Student: The target is an HTH marR-type domain-containing protein from Curtobacterium: MAAAWSKRLFGDSHFLHVANAISVGAEELDALELRDALQLSQSAVRRVLIDLEAVSLLERLERPSRTARQRYRRAAHPFWAATAALYGTAAERDE

The starting nanobody, numbered sequentially along its chain, is: QVQLQESGGGLVQPGGSLRLSCAASGLISSNNLMSWYRQAPGKERELVATTLSIGGFIQYADSVKGRFTISRDNAKNTVSLQMNSLKPEDTAVYYCNLLSFSSSRIEQYWGQGTQVTVSS

Computed backbone of the complex, before any changes:
């Protein structure tokens, strides 16, 4: 379903799920929140976050302490609305 | 190495029309998001219109809905923006943006911009 579309479009079966969760969620987030919400492995979530950060679609926020989890902010970009629309279309269509 | 080249800008009277084009050269993933942004003097760059290469996704800024139409020609790797019923408020440098997706990379490219001036 969405995983197959995600694989075809982005080369990663989890990309669309993670990106959609970011697009519809809070502006600030961390990997643990996404992992728990999506029931994915840490590595699956991290791969997507790394890709998004590399093109500045996510910004790393300053950690308040060395033991604090790394938090991110969703950057303003039409990519997020496009992702949410693709996810909704993939979820509605019979795969 | 992708390069984006905008064209079609110019001076036009209020109520007039212009058509912008953005041609992408180089190797481009067939999976991409192409967008038009604009920036007026002293203002922040803002999204105008965007289109995804697949799925039929198109989005417009509220200020241009019904007046502007984005379209793409995948065979020529070109995106166009038809601008009708132009207003002085549409005066800005218009930029093309490409977000390209591949199996392990996301890449972003910007054009150099083209000036649109709407004045009586």
């Amino acid at each position: 379903m969405a995983a197959a579309w995600s694989k075809r479009l982005f080369g990663d079966s989890h990309f669309l799920h993670v990106a959609n969760a970011i697009s519809v969620g809070a502006e600030e987030l961390d990997a643990l929140e996404l992992r728990d919400a999506l029931q994915l492995s840490q590595s699956a979530v991290r791969r997507v976050l790394i890709d998004l950060e590399a093109v500045s679609l996510l910004e790393r926020l300053e950690r308040p302490s060395r033991t604090a989890r790394q938090r991110y902010r969703r950057a303003a970009h039409p990519f997020w609305a496009a992702t949410a629309a693709l996810y909704g279309t993939a979820a509605e269509r019979d795969e | 190495q992708v390069q984006l080249q905008e064209s079609g800008g110019g001076l036009v009277q209020p109520g007039g029309s212009l058509r912008l084009s953005c041609a992408a050269s180089g190797l481009i993933s067939s999976n991409n998001l192409m967008s038009w942004y604009r920036q007026a003097p002293g203002k922040e760059r803002e999204l105008v219109a965007t289109t995804l290469s697949i799925g039929g996704f198109i989005q417009y800024a509220d200020s241009v809905k019904g007046r502007f139409t984005i379209s793409r020609d995948n065979a020529k790797n070109t995106v166009s923006l038809q601008m009708n019923s132009l207003k002085p408020e549409d005066t800005a440098v218009y930029y093309c943006n490409l977000l390209s997706f591949s199996s392990s990379r996301i890449e972003q490219y910007w054009g150099q911009g083209t000036q649109v001036t709407v004045s009586s």

Tutor: The structures and the binding changes alike come from a computational model that judges predicted interfaces, not from measurement.

Student: The first step changes the binder's Leu33 to Trp and Glu107 to Asp. What happens?

Tutor: Leu33 in CDR1 rests on the target's Pro78 and Phe79, while Glu107 in CDR3 only grazes target Val55. Predicted binding is reduced, so the starting design remains the current lead. No reliable pose emerges. Tryptophan may be too bulky here, but the two effects can't be separated.

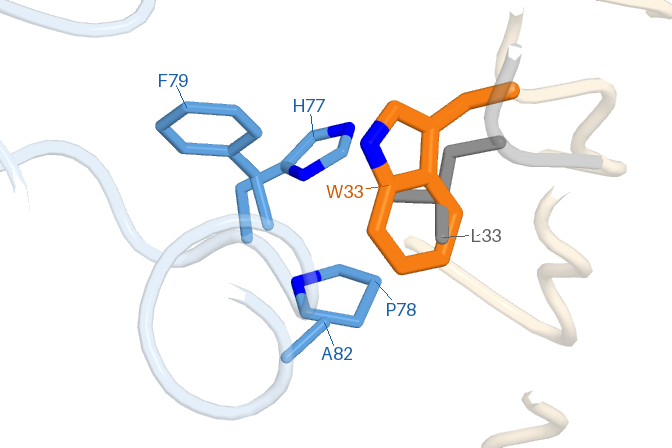
Binder Leu33 to Trp, with the old side chain gray, the new one orange, and target residues including Pro78 and Phe79 blue. In every panel, a dashed line is a polar contact in that particular model; a bond that most other predictions lack is treated as absent in the text.

Student: What about binder Leu52 to Pro with Glu107 to Gln?

Tutor: This CDR2 leucine touches target Leu86, and Glu107 is peripheral. The pair reduces predicted binding and leaves the pose uncertain. Proline could distort the backbone as well as remove a nonpolar contact.

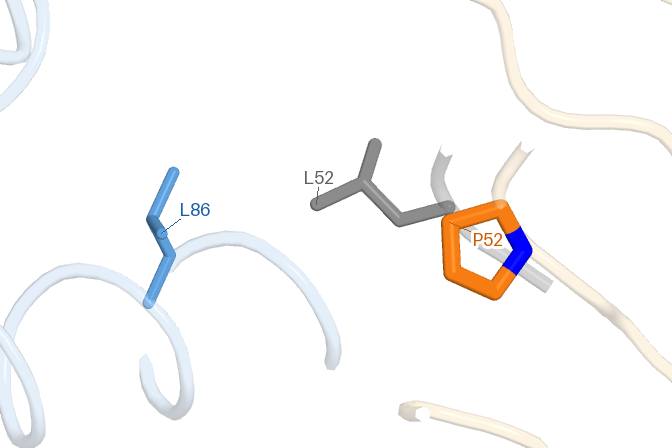
Binder Leu52 to Pro, beside target Leu86.

Student: And Thr50 to Gln with Phe57 to Leu?

Tutor: Both are in CDR2, Thr50 against target Pro78 and Phe57 across target Ala81, Ala82 and Ala85. Predicted binding is reduced, with no dependable structure to inspect. Alanines make a flat patch on a helix, which a ring may cover better than leucine does.

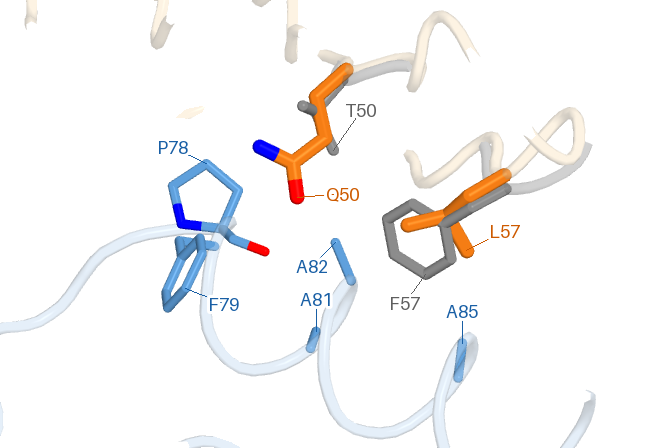
Phe57 to Leu and Thr50 to Gln, overlaid on the earlier pose near target Pro78, Ala81, Ala82 and Ala85.

Student: Next come Asn31 to Tyr, Gly55 to Val and Ile106 to Leu.

Tutor: Asn31 in CDR1 touches target Leu9 and hydrogen-bonds to its backbone. Gly55 in CDR2 has no lasting contact, and Ile106 in CDR3 meets target Phe15, Asp51 and Val55. Predicted binding is greatly improved, and this becomes the current lead.

Tyr31 trades the hydrogen bond for packing against target Phe10, Phe79 and Leu86. The binder's new Val55 reaches target Trp5, Leu86 and Thr89, while Leu106 keeps target Phe15 and Val55. Binder Ile54 also picks up Leu86. Burying more nonpolar surface probably helps, though this step can't assign the credit to any one substitution.

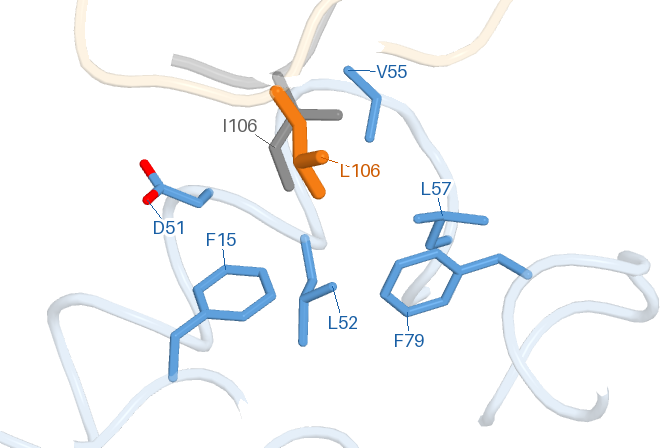
Ile106 to Leu, near target Phe15, Asp51 and Val55.

Student: How do binder Leu52 to Thr, Leu99 to Gln and Arg105 to Ile fare?

Tutor: Leu52 now just brushes target Ala82 and Leu86. In CDR3, Leu99 lies against target Val55 and Phe79, and Arg105 skims target Asp51. There is a large reduction in predicted binding. The pose is unresolved, but a polar glutamine would plausibly be costly to bury against Phe79.

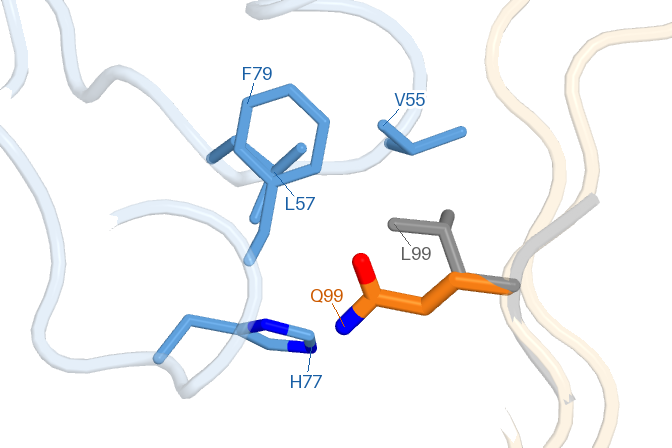
Leu99 to Gln, placed on the earlier pose by target Val55 and Phe79.

Student: What of Ile54 to Ala with Phe57 to Pro?

Tutor: Ile54 in CDR2 bridges target Leu9 and Leu86, and Phe57 covers the alanine patch. Predicted binding is sharply reduced, and no trustworthy pose results. Both substitutions shrink nonpolar side chains, which likely leaves the target less well covered.

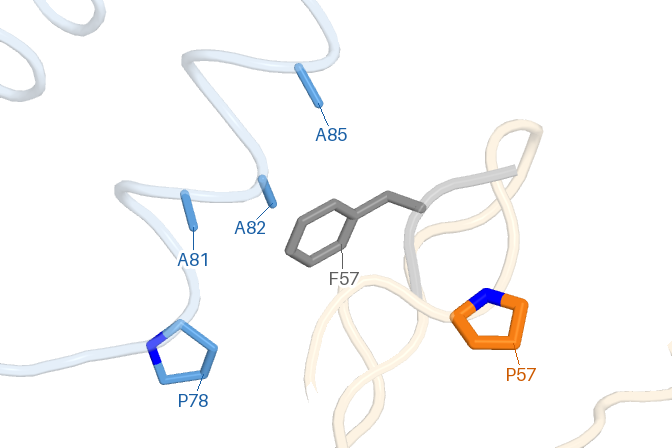
Phe57 to Pro, superimposed on the earlier pose at target Ala81, Ala82 and Ala85.

Student: And Gln108 to Val alone?

Tutor: Gln108 in CDR3 hydrogen-bonds to target His77. The substitution improves predicted binding and joins the current lead. Val108 settles against target Val55, and Leu106 gains target Leu52, although binder Leu33 loses target Ala82 and Leu99 loses target Val55. Nonpolar packing seems worth more here than a hydrogen bond that water could also supply.

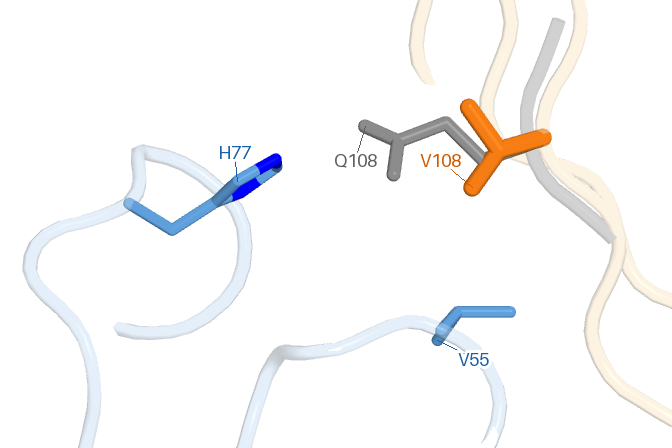
Gln108 to Val, with target Val55 and His77.

Student: What follows from Phe101 to Trp, Arg105 to Tyr and Glu107 to Pro?

Tutor: All lie in CDR3. Phe101 contacts target Phe10, while the other two lightly touch target Asp51 and Val55, respectively. Predicted binding is much reduced. Trp101 reaches target Phe10, Phe15 and Phe79, but Tyr105 and Pro107 hold no stable contact. Binder Leu33 loses Phe79, and Leu106 loses target Leu52. The bigger ring may displace its neighbours, or proline may strain the loop.

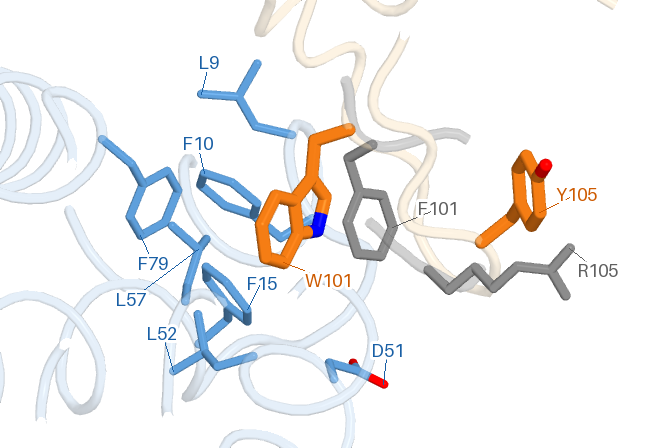
Phe101 to Trp and Arg105 to Tyr, near target Phe10, Phe15, Asp51 and Phe79.

Student: How about Ser104 to Gln with Leu106 to Phe?

Tutor: Ser104 in CDR3 grazes target Asp51, and Leu106 sits on target Phe15, Leu52 and Val55. Predicted binding is improved, so both pass into the current lead. Gln104 stays marginal, whereas Phe106 keeps leucine's partners and adds target Phe10, Asp51 and Phe79. The ring probably fills this largely hydrophobic pocket better, though its effect isn't isolated.

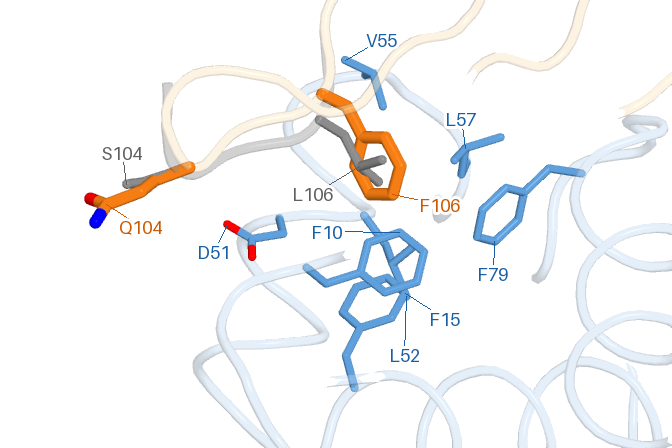
Leu106 to Phe and Ser104 to Gln, among target Phe10, Phe15, Asp51 and Phe79.

Student: Then Ser100 to Glu with Phe106 to Ile?

Tutor: Ser100 in CDR3 has no consistent target partner, and Phe106 occupies that pocket. Together the substitutions strongly reduce predicted binding. Without a credible pose, either the lost ring or the added charge could be responsible.

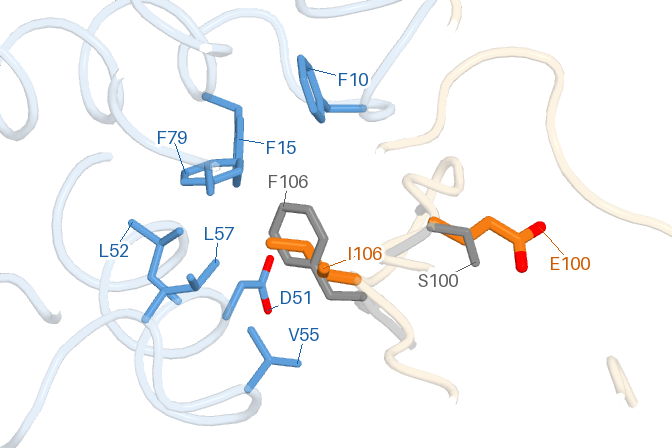
Phe106 to Ile and Ser100 to Glu, near target Phe10, Phe15 and Phe79.

Student: Suppose Phe106 to Ile comes with binder Val55 to Gly instead?

Tutor: Phe106 fills the pocket, and binder Val55 leans on target Trp5, Leu86 and Thr89. Again predicted binding is greatly reduced. The arrangement is uncertain, but packing is probably lost at two separate patches.

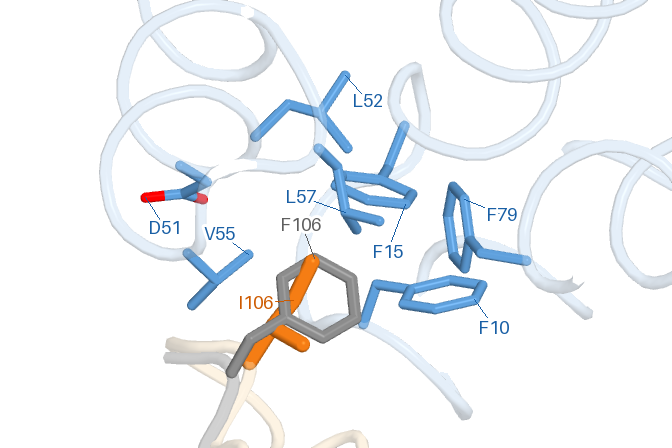
Phe106 to Ile, facing target Phe15, Leu52 and Val55.

Student: What do Ser35 to Tyr, Phe101 to Trp and Phe106 to Leu do?

Tutor: Ser35 in CDR1 scarcely reaches target Pro78, Phe101 meets target Phe10, and Phe106 is in its pocket. This step reduces predicted binding. Tyr35 contacts target His77 and Pro78, hydrogen-bonding to the histidine, and Trp101 adds target Phe15. However, Leu106 holds only target Phe15 and Val55, and Tyr31 loses target Phe79. The gains apparently don't repay the lost aromatic packing.

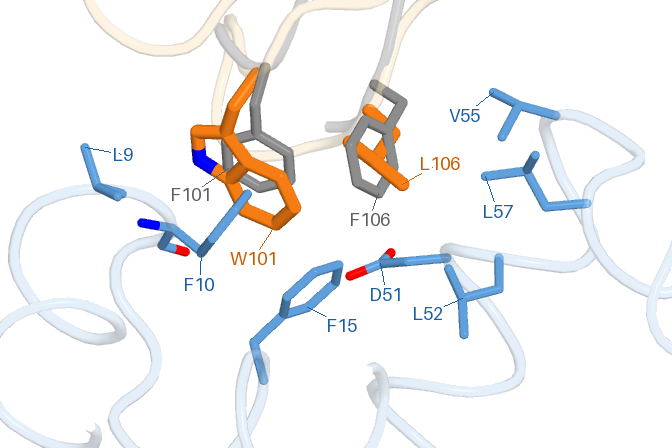
Phe106 to Leu and Phe101 to Trp, by target Phe10, Phe15 and Val55.

Student: And Ser30 to Leu, Tyr31 to Arg and Val108 to Tyr?

Tutor: Ser30 in CDR1 brushes target Leu9, Tyr31 nestles among target Phe10, Phe79 and Leu86, and Val108 touches target Val55. Predicted binding is heavily reduced, with no settled pose. Arginine's charge seems ill suited to that hydrophobic cluster, although the other substitutions may contribute.

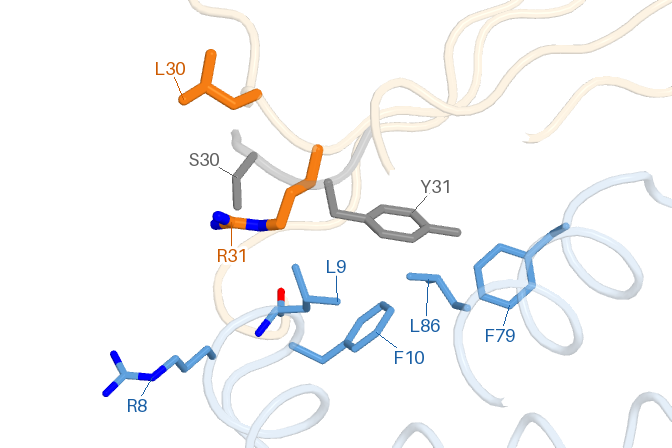
Tyr31 to Arg and Ser30 to Leu, near target Leu9, Phe10, Phe79 and Leu86.

Student: What about Phe57 to Met by itself?

Tutor: Phe57 spans target Ala81, Ala82 and Ala85. The reduction in predicted binding is large. Methionine touches the same alanines, binder Leu52 gains Ala82, and Phe106 loses target Asp51, so the contacts explain little. Perhaps a rigid, flat ring fits this surface more snugly than a flexible chain.

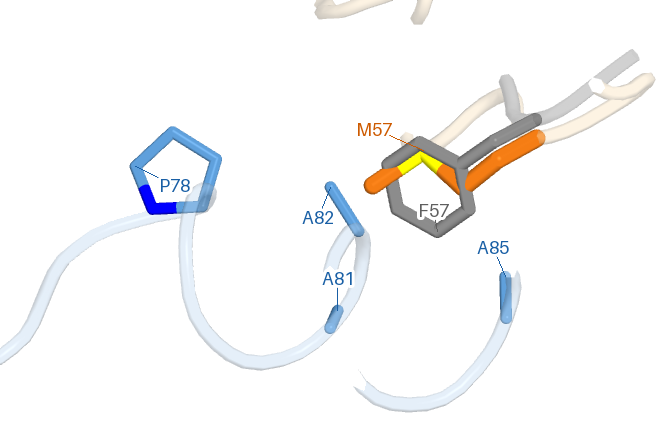
Phe57 to Met, over target Ala81, Ala82 and Ala85.

Student: Next are Tyr31 to Asn, binder Val55 to Gly and Phe101 to Tyr.

Tutor: Tyr31 sits in the hydrophobic cluster, Val55 on target Trp5, Leu86 and Thr89, and Phe101 on target Phe10. Predicted binding is steeply reduced. Asn31 regains its hydrogen bond to the backbone of target Leu9, and Tyr101 bonds to target Asp51 and the Phe10 backbone. But Gly55 makes no firm contact, and binder positions 31 and 54 also let go of Leu86. Added hydrogen bonds appear to be a poor exchange for that packing.

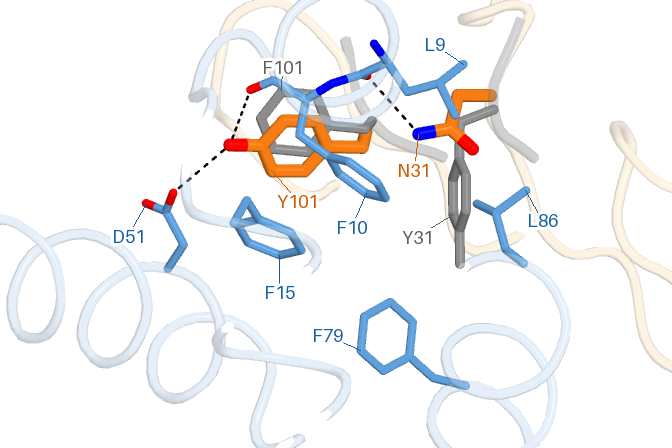
Phe101 to Tyr and Tyr31 to Asn, with target Leu9, Phe10 and Asp51.

Student: How does Tyr31 to His do?

Tutor: Tyrosine's partners are target Phe10, Phe79 and Leu86. This single substitution greatly reduces predicted binding. His31 leaves all three and rests on target Leu9, suggesting that a smaller, more polar ring can't hold the cluster.

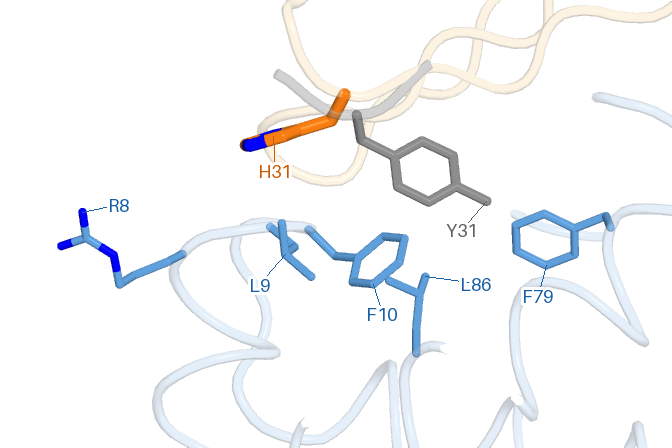
Tyr31 to His, beside target Leu9, Phe10, Phe79 and Leu86.

Student: And Tyr31 to Asn with Phe57 to Ile?

Tutor: These rings cover the target's hydrophobic cluster and alanine patch, respectively. Predicted binding is again much reduced. No pose is convincing, but the result fits the cost of the separate histidine and methionine substitutions at these positions.

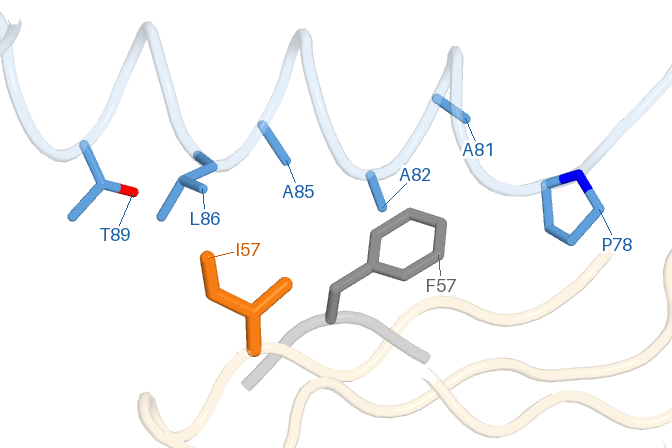
Phe57 to Ile, near target Ala81, Ala82 and Ala85.

Student: What happens with Tyr31 to Phe?

Tutor: This removes the hydroxyl from the ring lying against target Phe10, Phe79 and Leu86. Predicted binding is essentially unchanged, and the current lead keeps tyrosine. Phe31 has the same partners, so the ring probably matters more than the hydroxyl.

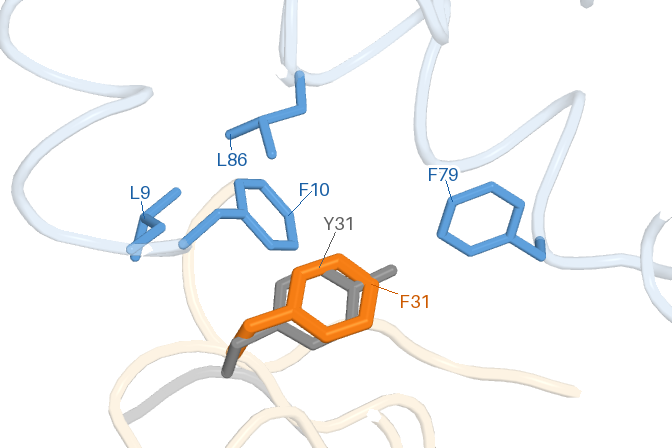
Tyr31 to Phe, among target Phe10, Phe79 and Leu86.

Student: Which design is best overall?

Tutor: The one carrying Asn31 to Tyr, Gly55 to Val, Ser104 to Gln, Ile106 to Phe and Gln108 to Val. Its predicted binding is greatly improved over the start, and its interface is modelled with confidence.

Its sequence is: QVQLQESGGGLVQPGGSLRLSCAASGLISSYNLMSWYRQAPGKERELVATTLSIVGFIQYADSVKGRFTISRDNAKNTVSLQMNSLKPEDTAVYYCNLLSFSSQRFEVYWGQGTQVTVSS

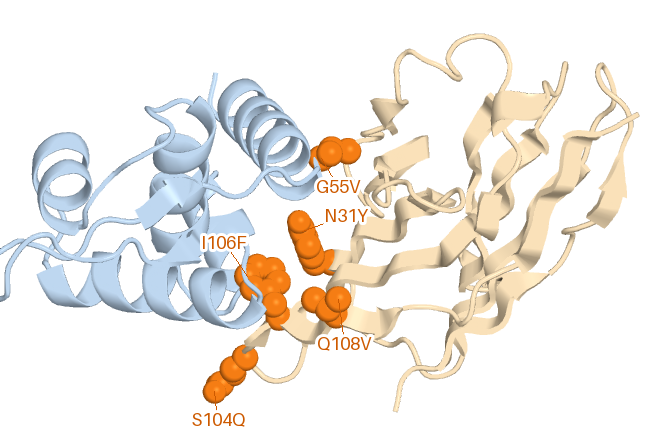
The whole final complex, with the target pale blue, the binder pale orange, and side chains that differ from the start as orange spheres.

Student: So what does this target want from a binder?

Tutor: The predictions favor close nonpolar packing on a mostly helical surface, built around three binder rings. They favor Tyr or Phe at 31 against target Phe10, Phe79 and Leu86, Phe at 57 over the alanine patch, and Phe at 106 in the pocket lined by target Phe15, Leu52 and Val55. Valines at binder positions 55 and 108 extend that surface, supported by the binder's Leu33, Ile54, Leu99 and Phe101, while its Leu47 and Thr50 cover target Pro78.

The predictions disfavor swapping those rings for aliphatic or more polar side chains, and trading packing for hydrogen bonds. Designs with new prolines or tryptophans also fare worse, though those substitutions always come with others, so that warning is less certain.